# Reading a binder interface on a carboxymuconolactone decarboxylase family protein, change by change

## The starting design and how it sits

The target is a carboxymuconolactone decarboxylase family protein, and the binder is a 90-residue minibinder with four helices. Nothing here has been measured in a laboratory: the structures and the effects on binding are all computed.

Target sequence: MNNNTTTTPTTTTHPPNIREQHGAEVMRTLGIDPDGIVAGMAPLDERFGHTIVEYVFGEIVGRPELDLRTRQLATLAILTTLGGCEAQLELHLAATLRAGATRSEIVALLTHVSAYAGIPRVMNALNVAKRVLPPAADGPSTT

Starting binder sequence: VSLFDDDDDDDEIAERLIELTLDVIDEANEKLAELGDEDAELKRRFNNTIGLTTESDLRRIAENSPNGIEALRDLLAVARFFLEEIERRQ

A model of the two together, with the target as the first chain:
């Protein structure tokens, strides 16, 4: 029974916003704008935008047992294997760089997937990666 | 001859990379603000890839990532890639 006088929609009221605050912090560390995700979903379902922030980032990705860099590399592997996730893959490629993985580590991870999930989806993922990852950096002799 | 062949200079390399990356991001943001609606997709890509990167983010990478210096060089390269793309639109 709700004694609150606020005109809240009839949707489920979430517990205190600790998960949402944590999710937003995790997203910002990854360079993903939490307000942008919510605004992008708002024309269809703003609650789902909040669910992404709270659940995906606050409850799962933000857990301390595995660091963000490792989680993002795993996410790239999953999205590559699923296929058809090119928009999300592009976003997570950028997030993986901002989590501190190198270009060479990301490429190695993507090609690693081909040994277990097949070449065609990895070729599609590498094409997405070309839009995000710079050409290989020159060695130390460059000034 | 390599300019960075002394292990004691890793902190100096990281500081220089952080400064350069932030400078390039700032310049890209300034020039991006001069572009119109026809370049909205480039604006979105920049912001989603590198444009929200802060000094705190770069320091965290330098301090905590296994290959932190290489990761910082990769981010600088991304920032420069976007700056060049933005400049082609001007």
């Amino acid at each position: 029974m709700n004694n609150n006088t606020t005109t809240t929609p009839t949707t489920t009221t979430h517990p205190p916003n600790i998960r949402e605050q944590h999710g937003a912090e995790v997203m910002r560390t990854l360079g993903i704008d939490p307000d942008g995700i919510v605004a992008g979903m708002a024309p269809l379902d703003e609650r789902f935008g909040h669910t992404i922030v709270e659940y995906v980032f606050g409850e799962i990705v933000g857990r301390p047992e595995l660091d963000l860099r490792t989680r993002q590399l795993a996410t790239l592997a999953i999205l590559t294997t699923l296929g058809g996730c090119e928009a999300q893959l592009e976003l997570h490629l950028a997030a993986t760089l901002r989590a501190g993985a190198t270009r060479s580590e990301i490429v190695a991870l993507l090609t690693h997937v081909s040994a277990y999930a097949g070449i065609p989806r990895v070729m599609n993922a590498l094409n997405v990666a070309k839009r995000v990852l710079p050409p290989a950096a020159d060695g130390p002799s460059t000034t | 001859v390599s300019l960075f062949d002394d292990d004691d200079d890793d902190d100096e390399i990281a500081e220089r990379l952080i400064e350069l990356t932030l400078d390039v991001i700032d310049e890209a943001n300034e020039k991006l603000a001069e572009l119109g609606d026809e370049d909205a997709e480039l604006k979105r890509r920049f912001n989603n890839t590198i444009g929200l990167t802060t000094e705190s983010d770069l320091r965290r990478i330098a301090e905590n990532s296994p290959n932190g210096i290489e990761a910082l060089r990769d981010l600088l390269a991304v920032a420069r890639f976007f700056l060049e793309e933005i400049e082609r639109r001007q």

The binder lies against target helices and the loops joining them. Its helix 2 supplies R45, whose side chain hydrogen-bonds to the backbone of the target's R131, and T49, which packs against A94. In helix 3, D57 forms a salt bridge with the target's R98, and I61 rests on R98 and G100. The loop after it adds S65 against G100, P66 against R69, and N67, which hydrogen-bonds to E105. Helix 4 brings E70 and D74 to the stretch from T102 to S104, A71 to G100, L75 to L97, and A77 and V78 to P134.

Each variant below is compared with the running best, which at first is this starting design.

## Helices 3 and 4 around G100

The first variant combines D57N and A71G. D57 holds the salt bridge with the target's R98, while A71 sits snugly on G100. The pair is a poorer predicted binder, so the starting design stays the running best. N57 only grazes R28, T29 and R98, and G71 has little more than a glancing touch on T102. Asparagine carries no charge, so the lost salt bridge is a likely part of the cost, though the two changes can't be separated.

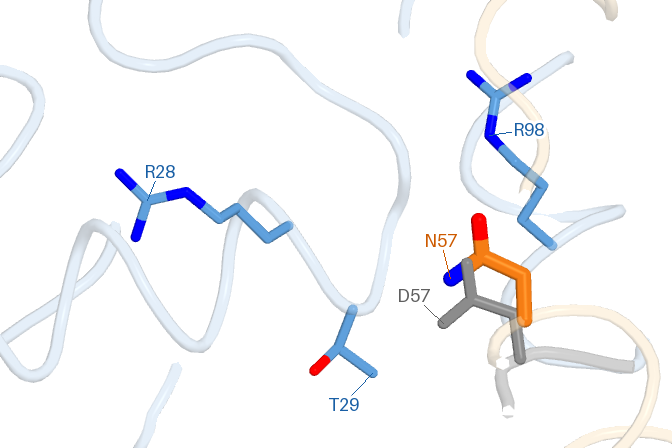
D57N beside the target's R28, T29 and R98, with the old side chain gray, the new one orange and the target's residues blue. Here and below, any dashes link polar atoms that lie close in one sampled model; the text goes by what most predictions agree on, which may be fewer bonds.

Next come R60Q in helix 3 and E70N in helix 4. R60 makes only slight contact with the target's T29. E70 does more, packing on T102 and hydrogen-bonding to S104. This variant is predicted to bind far worse and is not kept. Its modelled placement is too uncertain for new contacts to be read. Asparagine is shorter than glutamate and uncharged, so it may not replace what E70 does, but R60Q could share the blame.

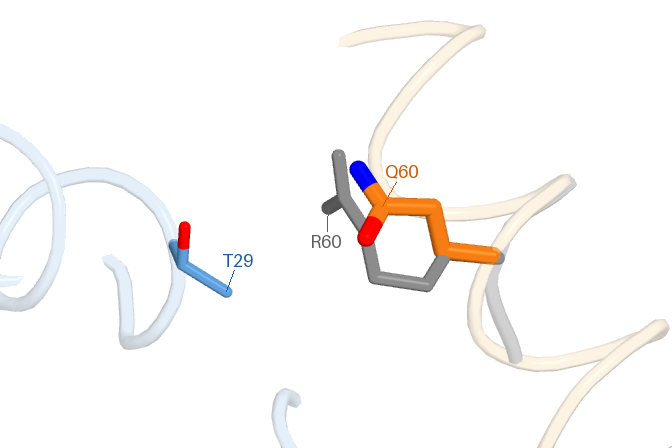
R60Q near the target's T29, with the variant laid onto the earlier design's pose.

The third variant carries I61W and V78Y. I61 packs on the target's R98 and G100, and V78 on P134. Together the changes are predicted to impair binding badly, and the running best stands. Again the model settles on no dependable placement. Both new side chains are much larger than the ones they replace, and a likely reading is that these close-packed spots lack room for them.

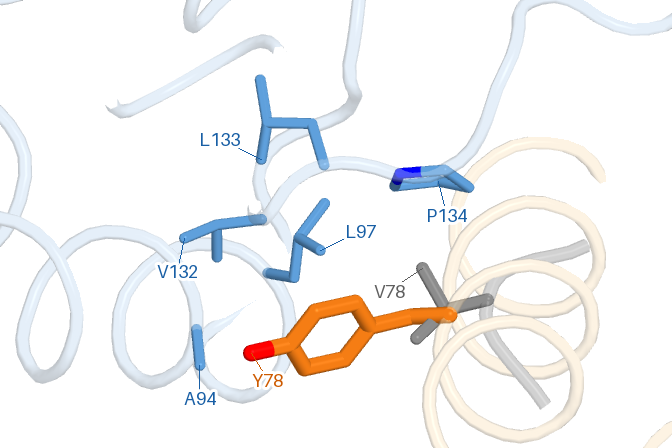
V78Y near the target's A94, L97, V132, L133 and P134.

## The loops and the middle of helix 2

L52I and P66K both fall in loops. L52 lightly brushes the target's G31 and R98, while P66 packs on R69. The result is a poorer predicted binder, and neither change is carried forward. I52 now packs on G31, but K66 has no lasting contact with the target. Lysine and the target's R69 are both positively charged, so repulsion probably helps to keep them apart.

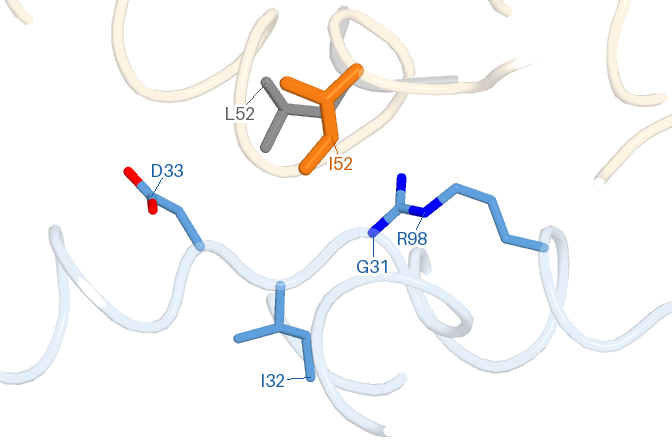
L52I near the target's G31, I32, D33 and R98.

T49V and A71L come next. T49 packs on the target's A94 from helix 2, and A71 on G100 from helix 4. The variant is predicted to bind far worse, so both positions revert. Locally, the contacts look richer: V49 packs on A94 and V132, its backbone hydrogen-bonds to R98, and L71 packs on G100 and T102. R45 and N48 also gain packing, on E90 and L91. Yet R45 loses its hydrogen bond to the backbone of R131, and I61 and S65 both come away from G100. The bulk of leucine at 71 may crowd out those two neighbors.

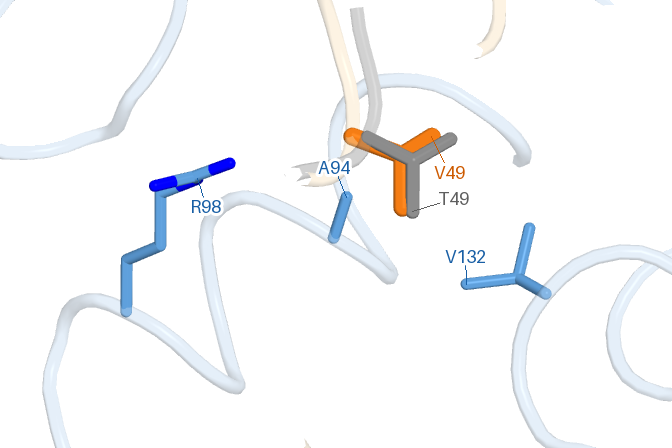
T49V near the target's A94, R98 and V132.

## From the G100 turn to R131

One variant makes three changes: I61Q, S65T and A77I. I61 packs on the target's R98 and G100, S65 also packs on G100, and A77 packs on P134. The combination is predicted to impair binding severely and is dropped. No new contacts can be trusted in its model. Glutamine puts a polar group where a greasy side chain was packed, a plausible source of trouble, but any of the three changes could contribute.

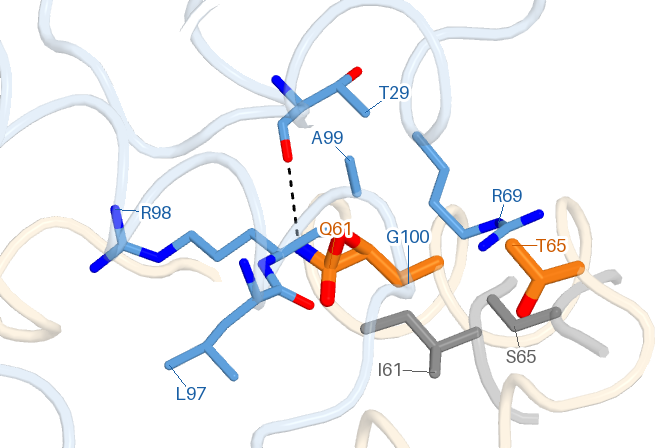
I61Q and S65T near the target's T29, R69, L97, R98, A99 and G100.

The following variant joins R45H in helix 2 with N67I in the loop before helix 4. R45's side chain hydrogen-bonds to the backbone of the target's R131, and N67 hydrogen-bonds to E105. It is a far poorer predicted binder, and the starting design remains the running best. Here too the modelled placement is unreliable. Isoleucine's side chain can't form hydrogen bonds, so the link to E105 is probably lost, whatever histidine does at 45.

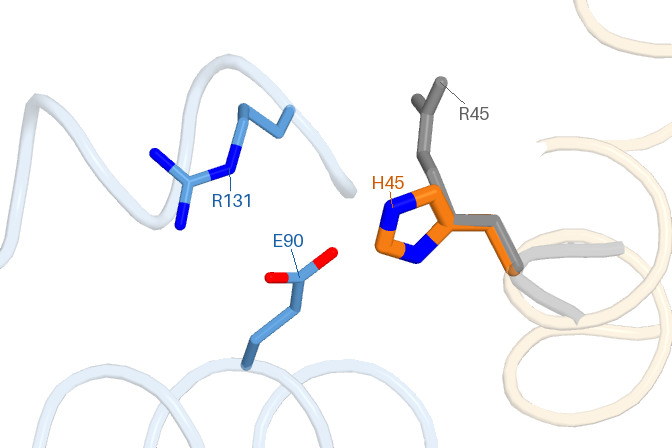
R45H near the target's E90 and R131, with the variant laid onto the earlier design's pose.

## The far end of helix 4

L75F and F81M both lie in helix 4. L75 packs on the target's L97, whereas F81 has no steady contact with the target. The variant is predicted to bind worse and is not adopted. F75 packs on L97 and R98, M81 reaches V132 and L133, and S65 gains a hydrogen bond to the backbone of G100. These contacts are all gains, so they don't explain the result.

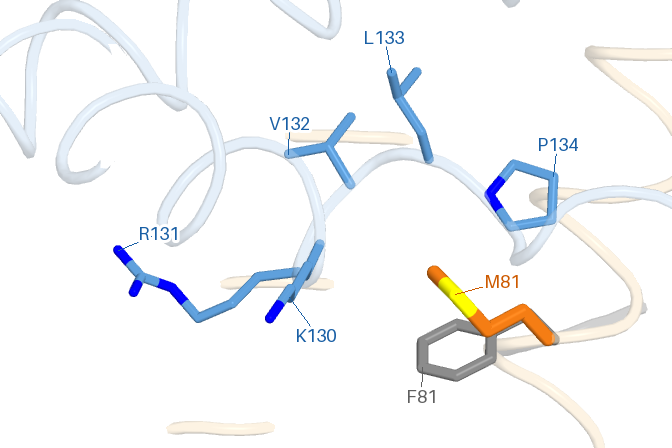
F81M near the target's K130, R131, V132, L133 and P134.

Position 81 changes again in the next variant, F81W, together with R89A near the end of the same helix. Neither F81 nor R89 holds steady contact with the target. This variant is a better predicted binder and becomes the running best. W81 packs across the target's R131, V132, L133 and P134, while A89 still touches nothing. Tryptophan's large aromatic surface probably accounts for the new packing.

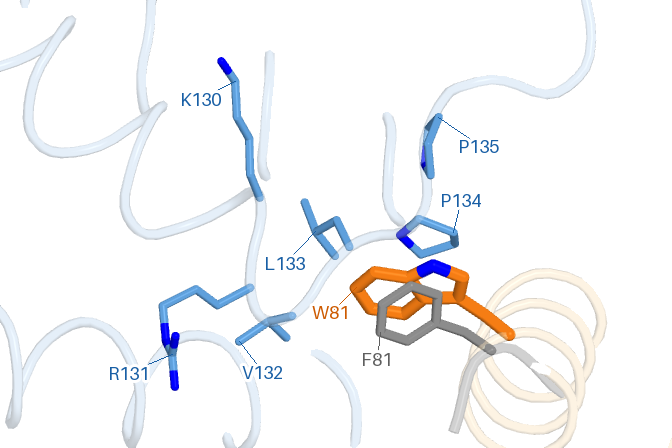
F81W near the target's K130, R131, V132, L133, P134 and P135.

## The charged face of helix 2

Now D5G in helix 1, E41D in helix 2 and L52M in a loop are made together. In the running best, E41 forms a salt bridge with the target's R131, while D5 and L52 have no steady target contact. Binding is predicted to improve, and all three changes are carried forward. D41 keeps the salt bridge, as its negative charge allows, and G5 and M52 remain without contacts. The contacts therefore leave the gain unexplained.

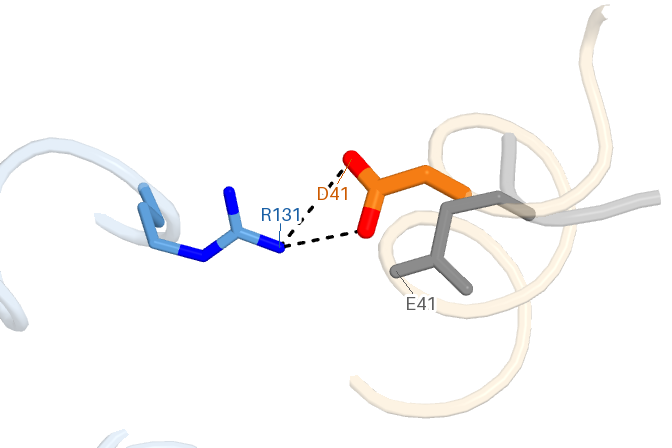
E41D near the target's R131.

The next variant pairs R44K in helix 2 with D74N in helix 4. R44 forms a salt bridge with the target's E90, although it also sits near the like-charged R131. D74 packs on T102 and R103, and its side chain hydrogen-bonds to the backbone of R103. The pair is predicted to bind far worse, so the running best is unchanged. K44 makes no steady contact. N74 hydrogen-bonds to the backbone of A101 and R103 and still packs on T102, and V78 gains L97. Elsewhere, I61 and S65 lose G100, and N67 loses E105. The missing salt bridge with E90 is one likely cost.

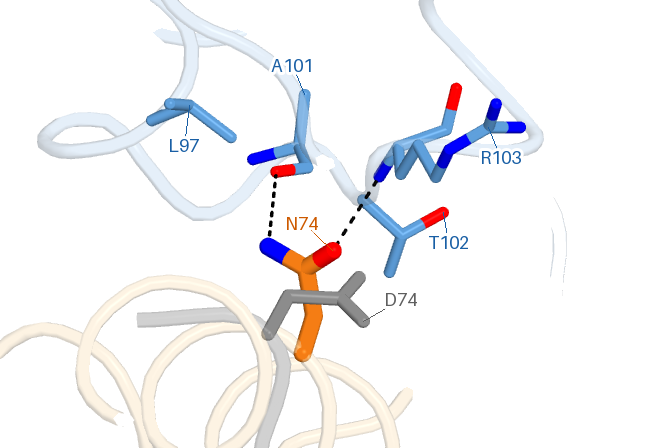
D74N near the target's L97, A101, T102 and R103.

## Helix 4 and helix 2 together

V78L and W81F come as a pair. V78 packs on the target's P134, and W81 spans R131 to P135. This is a far poorer predicted binder and is set aside. L78 still packs on P134, but F81 only skims R131. The whole binder shifts, and both D41's salt bridge with R131 and R45's hydrogen bond to that residue's backbone disappear. The smaller ring of phenylalanine probably can't cover the surface that tryptophan did.

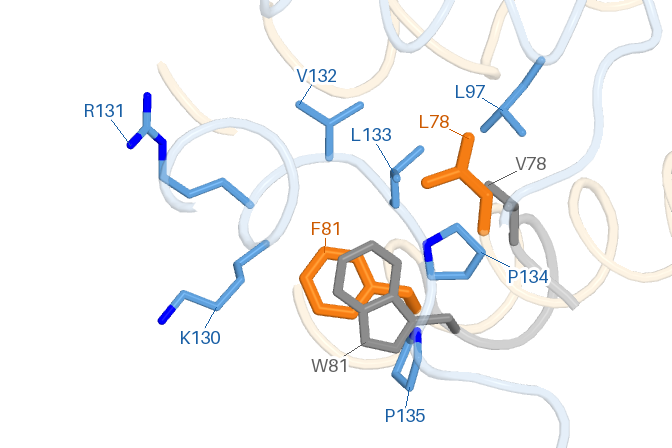
W81F and V78L near the target's L97, K130, R131, V132, L133, P134 and P135.

N48H and N67M follow. N48 meets the target's R98 through a backbone hydrogen bond, and N67 hydrogen-bonds to E105. The variant is predicted to impair binding greatly, so neither change stays. H48 keeps the backbone bond and packs on L91, M67 packs on T102, and S65 gains a hydrogen bond to the backbone of G100. Against this, the bond to E105 is gone, as is E70's bond to S104. Methionine is a poor substitute for asparagine's hydrogen bonding, which may explain part of the loss.

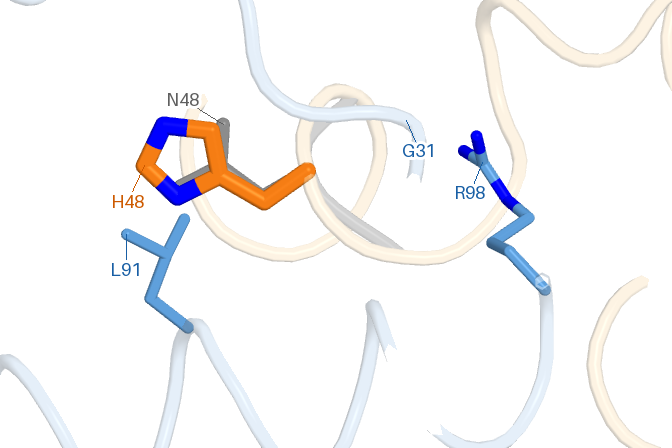
N48H near the target's G31, L91 and R98.

Another variant places N47V beside N48Q. N47 has no steady target contact, and N48 again offers its backbone bond to R98. Binding is predicted to improve, and this becomes the running best. Q48 retains the backbone bond, packs on L91 and hydrogen-bonds to E90, while V47 still makes no contact. Glutamine is longer than asparagine but keeps the same polar group, which may be how it reaches E90.

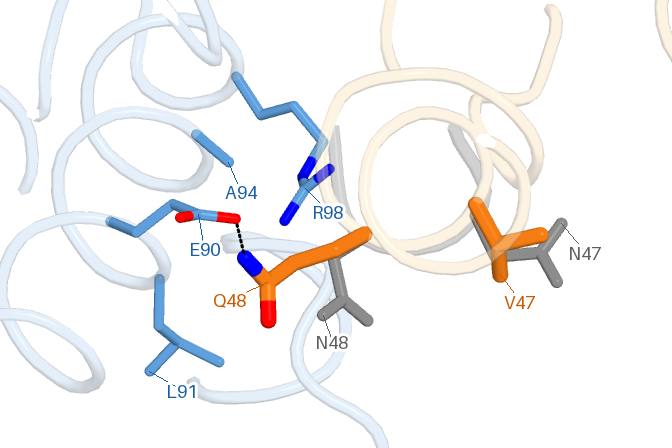
N48Q and N47V near the target's E90, L91, A94 and R98.

R45F and E70A are tried together. R45 packs on the target's R131 and hydrogen-bonds to its backbone, despite the like charges nearby. E70 packs on T102 and hydrogen-bonds to S104. The double change makes a far poorer predicted binder and is rejected. F45 packs on E90, R131 and V132, but A70 hardly meets T102. D41 loses its salt bridge with R131, and Q48 its bond to E90. Neither new side chain can replace the hydrogen bonds of the old ones, a probable weakness.

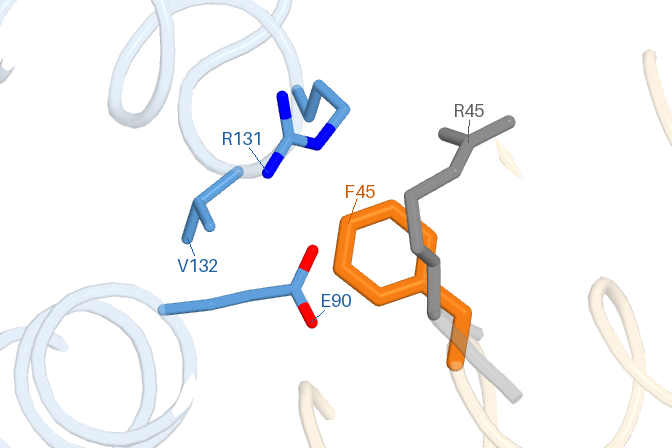
R45F near the target's E90, R131 and V132.

The last variant combines P66W with A71L. P66 packs on the target's R69, and A71 on G100. It is predicted to bind far worse, and the running best holds. W66 finds no steady contact, while L71 packs on G100 and T102. I61 and S65 lose G100, as they do in the earlier variant with A71L, and Q48 loses E90. Leucine's extra size again offers a plausible reason.

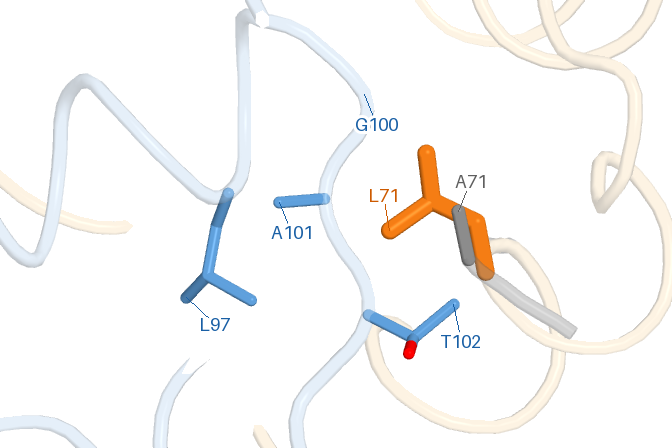
A71L near the target's L97, G100, A101 and T102.

## The finished design

The overall best is the variant with N47V and N48Q, which also carries D5G, E41D, L52M, F81W and R89A. It is predicted to bind far better than the starting design, and its modelled interface is confident.

Final binder sequence: VSLFGDDDDDDEIAERLIELTLDVIDEANEKLAELGDEDADLKRRFVQTIGMTTESDLRRIAENSPNGIEALRDLLAVARWFLEEIERAQ

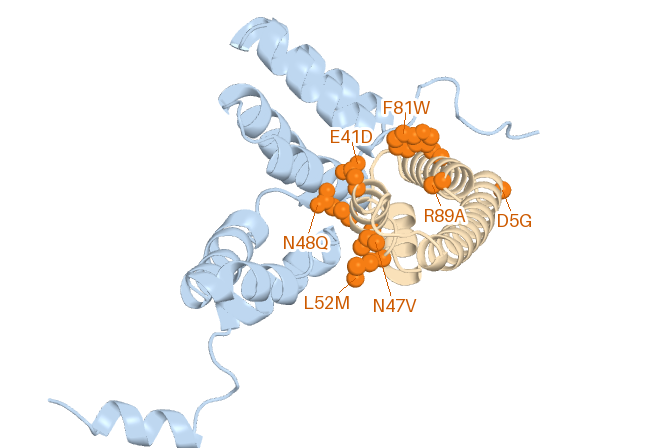
The whole final complex, with the target pale blue, the binder pale orange and the side chains that differ from the start shown as orange spheres.

## What this target wants from a binder

The clearest lesson concerns position 81. The predictions favor a broad aromatic side chain over the target's R131 to P135: tryptophan accompanies a gain, and its return to phenylalanine, alongside V78L, accompanies a large loss.

Helix 2 calls for polar and charged side chains. An acid at 41 can pair with R131, arginine at 44 with E90, and glutamine at 48 can reach E90 and L91. Arginine suits 45, where histidine and phenylalanine both appear in much poorer predicted binders.

Around G100, fit seems to matter most. Alanine is favored at 71, since glycine and leucine both come with losses, and a mid-sized greasy residue such as isoleucine at 61. Valine is the safest choice at 78. Nearby, the predictions favor proline at 66, asparagine at 67 to meet E105, glutamate at 70 for T102 and S104, and aspartate at 74 beside R103.

What to avoid is extra bulk against G100, positive charge beside R69, and greasy replacements for side chains that hydrogen-bond. Every variant combines changes, so these are leanings rather than isolated effects. Added contacts alone are also a weak guide, because several variants gain them and are still predicted to bind worse.